Client: My target is a PIN domain-containing protein: MTKIILLDSTPVGLIINPKANLLAKKCQEWFKTLFERGYDVILSEIVDYEIRRELLRANKLSGIRKLNQLKYELIYLPITTEVMLKAAELWAEVRKKGKPTADNKALDGDVILTAQAVLLQENDYEIIIVTSNIKHFSMFVDAREWKNV

The starting design is a 94-residue minibinder: SENELIKEIFDILPVDLTEEEKRRLAERLRIFLFIALSSSDIQFKEVLENLFSFIYQYAKKLAKEYPDKNIDINKTFNKIAKKLKDFLEEKRKQ

How does it sit?

Consultant: It uses two helices. On helix 2, binder I31, F32, F34 and I35 cover a largely hydrophobic surface including target I4, I75, L77, L120 and Y125, while binder R28 forms a salt bridge with target D40. On helix 3, binder Q43 and V47 rest against target P78, and binder Q43, N50 and S53 hydrogen-bond to the target's backbone. All structures here are computed models, and all outcomes are predictions rather than measurements.

Client: What does E46G+N50G do?

Consultant: This candidate ranks far lower than the start, our parent until something outranks it. Binder E46 loses its salt bridge to target K71, and binder N50 its hydrogen bonds to the backbone of target K71, L74 and Y76. Binder S53's backbone bond goes too. Glycines may also loosen the helix, but this pair cannot apportion the damage.

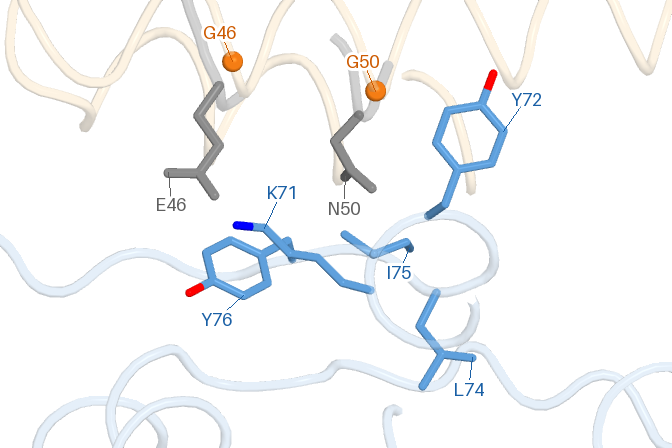
E46G+N50G near target K71, L74 and Y76, with old side chains gray, new ones orange and target residues blue. The close-ups each come from a single predicted structure, whose polar contacts are dashed; only those that persist from model to model count as bonds in the text.

Client: And N50I+S53V?

Consultant: It ranks lower. Both new side chains touch target Y72, and the isoleucine also meets target K71 and Y76, but neither can hydrogen-bond. Nonpolar contact seems a poor substitute for satisfying that exposed backbone.

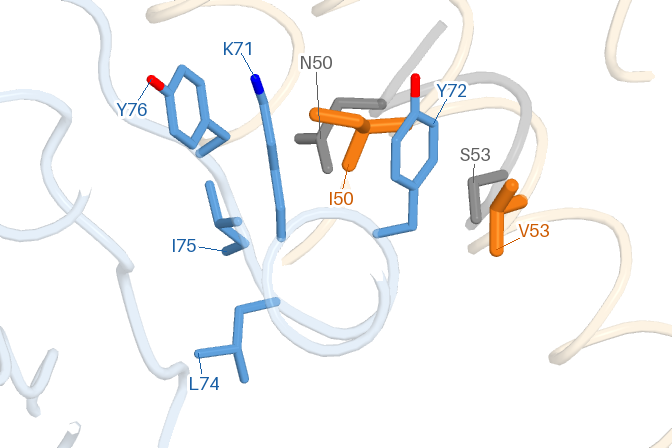
N50I+S53V beside target K71, Y72 and Y76.

Client: What about E27K+F34I?

Consultant: The predicted effect is negative. Lysine turns a like-charge encounter with target D40 into a salt bridge, but isoleucine misses target L120, which the phenylalanine ring reaches. The lost packing may outweigh the new charge pair, though neither mutation is isolated.

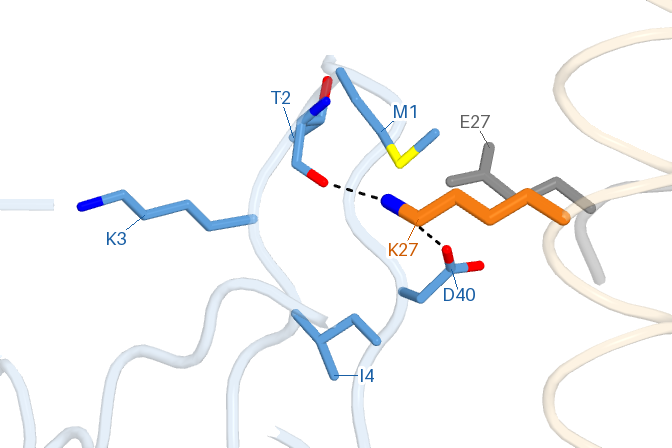
E27K with target M1, T2, I4 and D40.

Client: How does I35S fare?

Consultant: It ranks far lower. Binder I35 lies against target L77 and P78, and with serine there is no reliable bound arrangement. A small polar group probably leaves that hydrophobic patch uncovered.

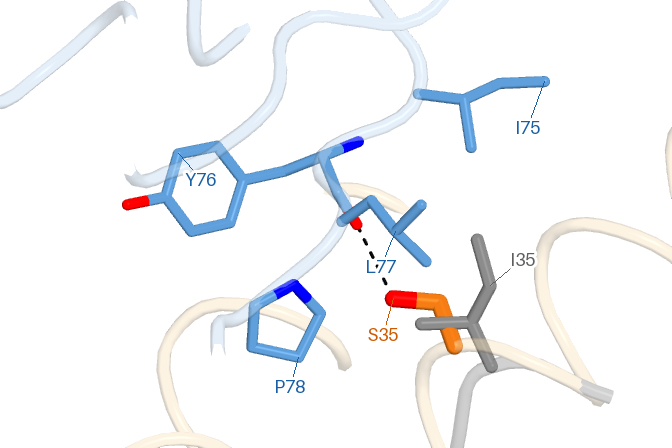
I35S next to target L77 and P78.

Client: What happens with R30I+F32W?

Consultant: It is expected to be a much weaker binder. In the parent, R30 only grazes target Y125, while binder F32 leans on target I75. The candidate cannot be placed with confidence. Tryptophan may be too bulky, but the arginine's loss could also matter.

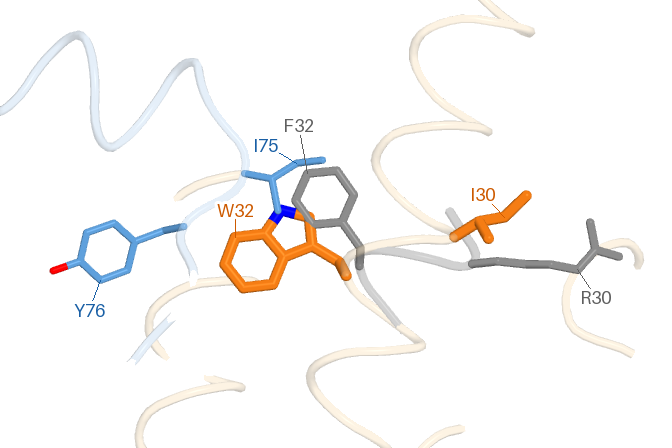
R30I+F32W, shown with target I75 and Y76.

Client: And I31Y?

Consultant: That is expected to hurt badly. Binder I31 nestles among target I4, D40, I75 and Y125. Tyrosine yields no convincing complex, perhaps because its large, polar-tipped ring does not fit there.

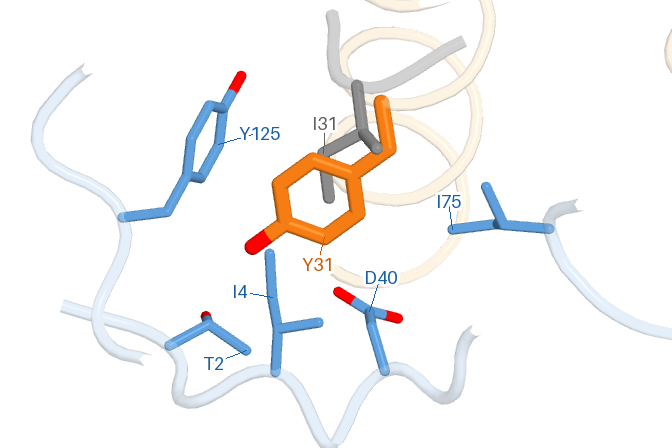
I31Y amid target I4, D40, I75 and Y125.

Client: Where does V47D land?

Consultant: Far lower than the parent. Binder V47 touches the ring of target P78, whereas the aspartate version has no dependable docking position. Burying a charge against proline is probably costly.

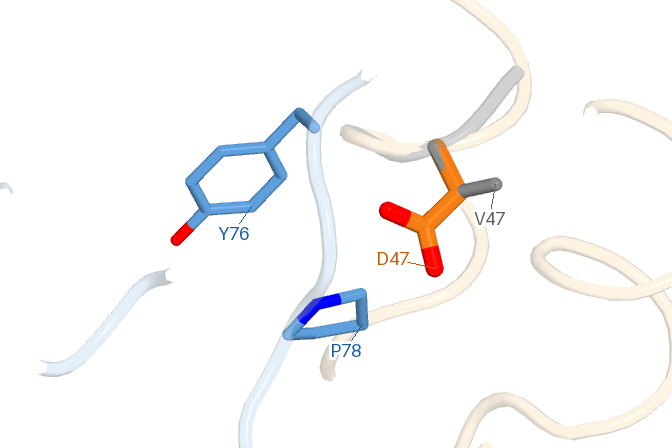
V47D laid onto the parent's pose, near target Y76 and P78.

Client: What of R30F+N50Y?

Consultant: The predicted effect is strongly negative, and the binding geometry becomes uncertain. Tyrosine presumably cannot reproduce the backbone bonds made by binder N50's compact amide, although R30F may contribute.

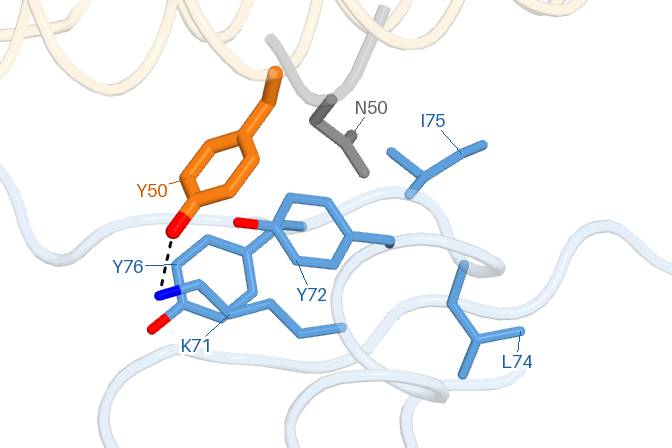
N50Y alongside target K71, L74 and Y76.

Client: And R28H+V47Y?

Consultant: This candidate ranks far lower, with no trustworthy placement. Histidine, shorter and mostly neutral, is unlikely to keep the salt bridge to target D40, and tyrosine may crowd target P78. Either could be responsible.

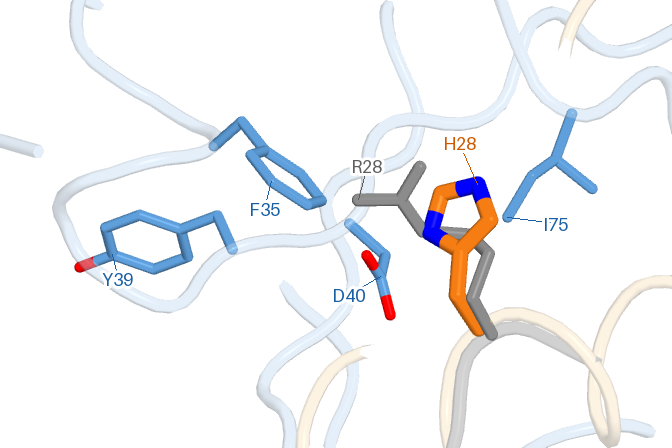
R28H near target D40 and I75.

Client: How about F32W+F34K?

Consultant: Much weaker binding is expected, and no clear complex emerges. Binder F34 spreads over target L120, N123 and Y125, a surface that charged lysine probably suits poorly. Tryptophan beside target I75 is again a possible cause.

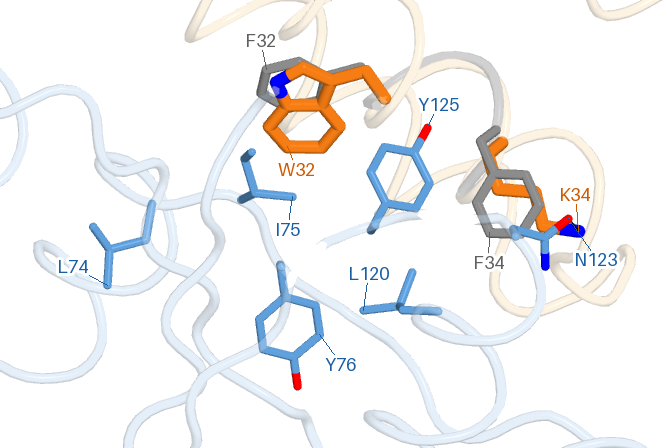
F32W+F34K with target I75, L120, N123 and Y125.

Client: What does E27D+I31L do?

Consultant: It ranks higher and becomes the parent. The shorter aspartate keeps the hydrogen bond to target T2's backbone, adds one to its side chain and packs against it. Leucine retains target I4, I75 and Y125 but no longer touches target D40. Better polar pairing, better hydrophobic fit or both could explain the gain.

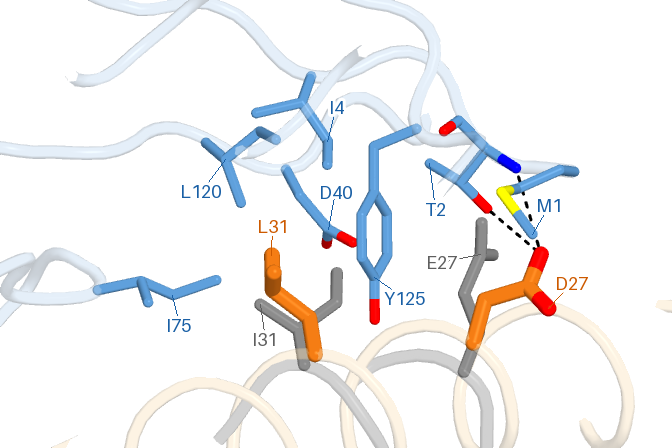
E27D+I31L among target T2, I4, D40, I75 and Y125.

Client: And L31A on that parent?

Consultant: It is expected to hurt greatly, leaving the binder's position unresolved. Alanine's methyl group is probably too small to span target I4, I75 and Y125 as leucine does. Together with I31Y, this suggests a site sized for a medium aliphatic side chain.

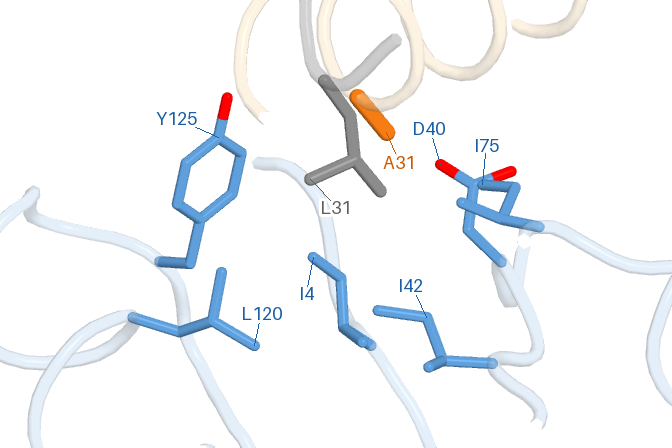
L31A facing target I4, I75 and Y125.

Client: What about S39L+Q43V?

Consultant: It ranks far lower, without a credible bound model. Binder S39, in a loop, just brushes target P78, while binder Q43 rests on that proline and bonds to target I79's backbone. Valine's side chain cannot make that bond, and leucine might disturb the loop.

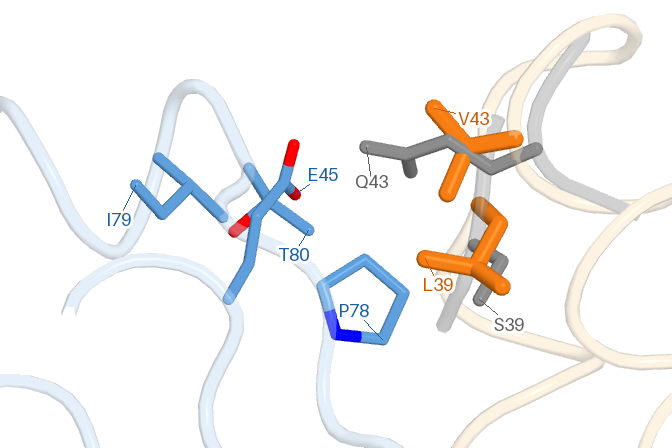
S39L+Q43V by target P78, I79 and T80.

Client: How does F32Y fare?

Consultant: It is expected to be a stronger binder, so it is carried forward. Tyrosine sits on target I75 just as phenylalanine does. The added hydroxyl makes the ring's edge more polar, but the contacts do not explain the gain.

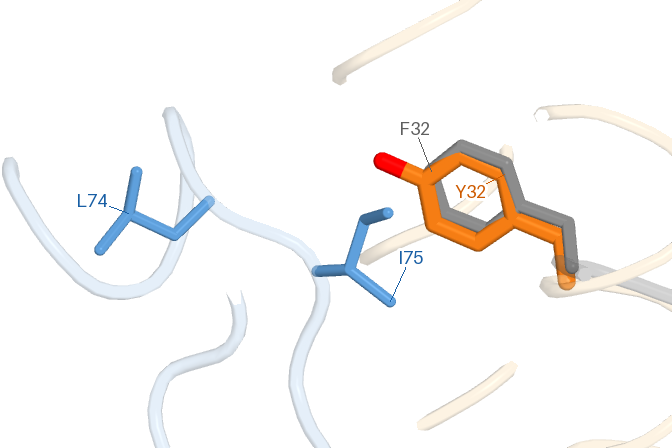
F32Y beside target L74 and I75.

Client: And I42S+E46G?

Consultant: The predicted effect is positive, and both mutations join the parent. Binder position 42 has no consistent target contact before or after, while glycine gives up the salt bridge to target K71 and packing against target K71 and Y76. The contacts offer no reason for the improvement. Still, binder E46 appears dispensable here, which suggests that N50G drives the decline in E46G+N50G.

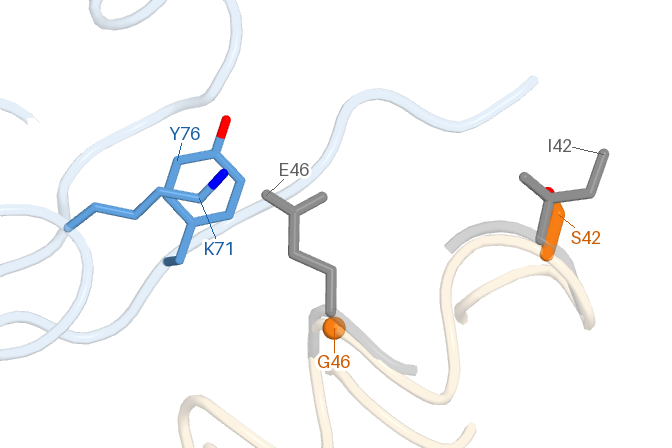
I42S+E46G, shown with target K71 and Y76.

Client: What happens with D27T+S38E?

Consultant: It ranks lower. Threonine still touches target T2 but loses the hydrogen bonds to it. At binder position 38, a serine that skims target T80 becomes a glutamate near target E82, where repulsion is plausible. A new bond from binder R28 to target E73's backbone apparently does not compensate.

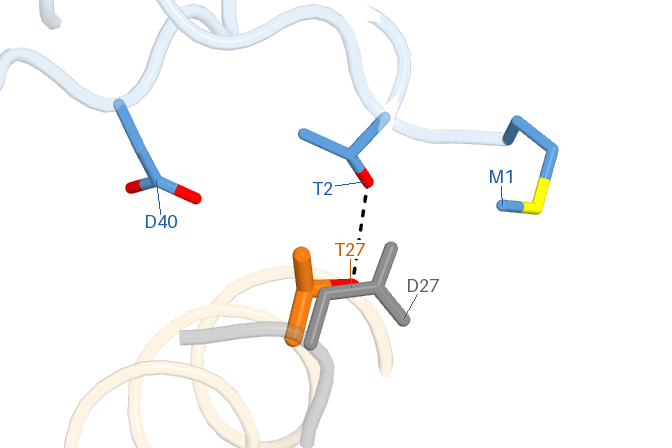
D27T near target M1, T2 and D40.

Client: And R23K+Q43E?

Consultant: The predicted effect is strongly negative. Binder R23 hydrogen-bonds to target T2, which lysine hardly reaches. Glutamate stays on target P78 but loses the bond to target I79's backbone, plausibly because it lacks glutamine's donor group. Either loss may matter, even though binder R28 again gains a bond to target E73's backbone.

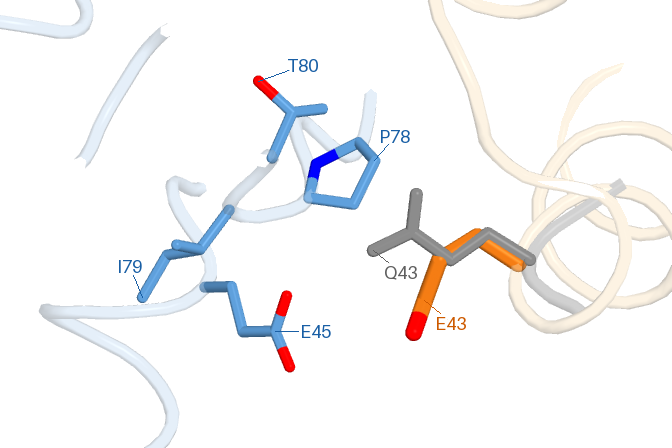
Q43E next to target E45, P78 and I79.

Client: Which design comes out best overall?

Consultant: The one carrying E27D+I31L+F32Y+I42S+E46G. It ranks far higher than the start, and its interface is confidently predicted: SENELIKEIFDILPVDLTEEEKRRLADRLRLYLFIALSSSDSQFKGVLENLFSFIYQYAKKLAKEYPDKNIDINKTFNKIAKKLKDFLEEKRKQ

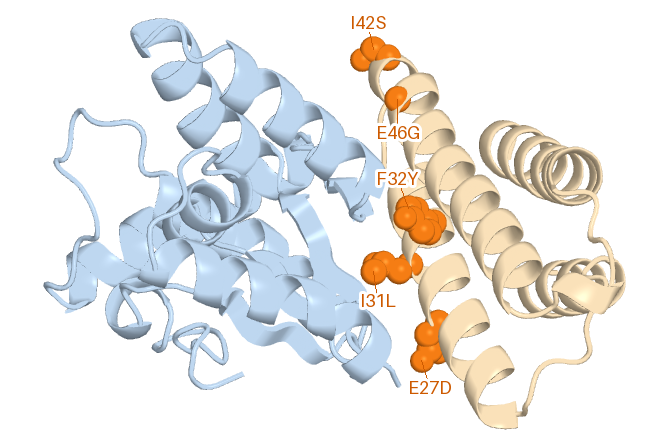
The final complex, with the target pale blue, the binder pale orange and side chains that differ from the start as orange spheres.

Client: So what does this target want from a binder?

Consultant: The predictions favor a closely fitted hydrophobic center. On the binder, that means a medium aliphatic residue such as leucine at 31, tyrosine at 32 against target I75, isoleucine at 35 over target L77 and P78, and valine at 47 on that same proline. Single mutations argue against a tiny or bulky residue at 31, a small polar one at 35 and an acid at 47.

The rest is inferred from paired mutations, so it is less certain. The predictions favor keeping binder F34's ring and a rim of precise polar contacts: binder R23 and D27 at target T2, binder R28 at target D40, and binder Q43, N50 and S53 bonding to the target's backbone. They discourage trading those groups for side chains that cannot make the same bonds, or placing an acid near target E82. The salt bridge to target K71 appears optional.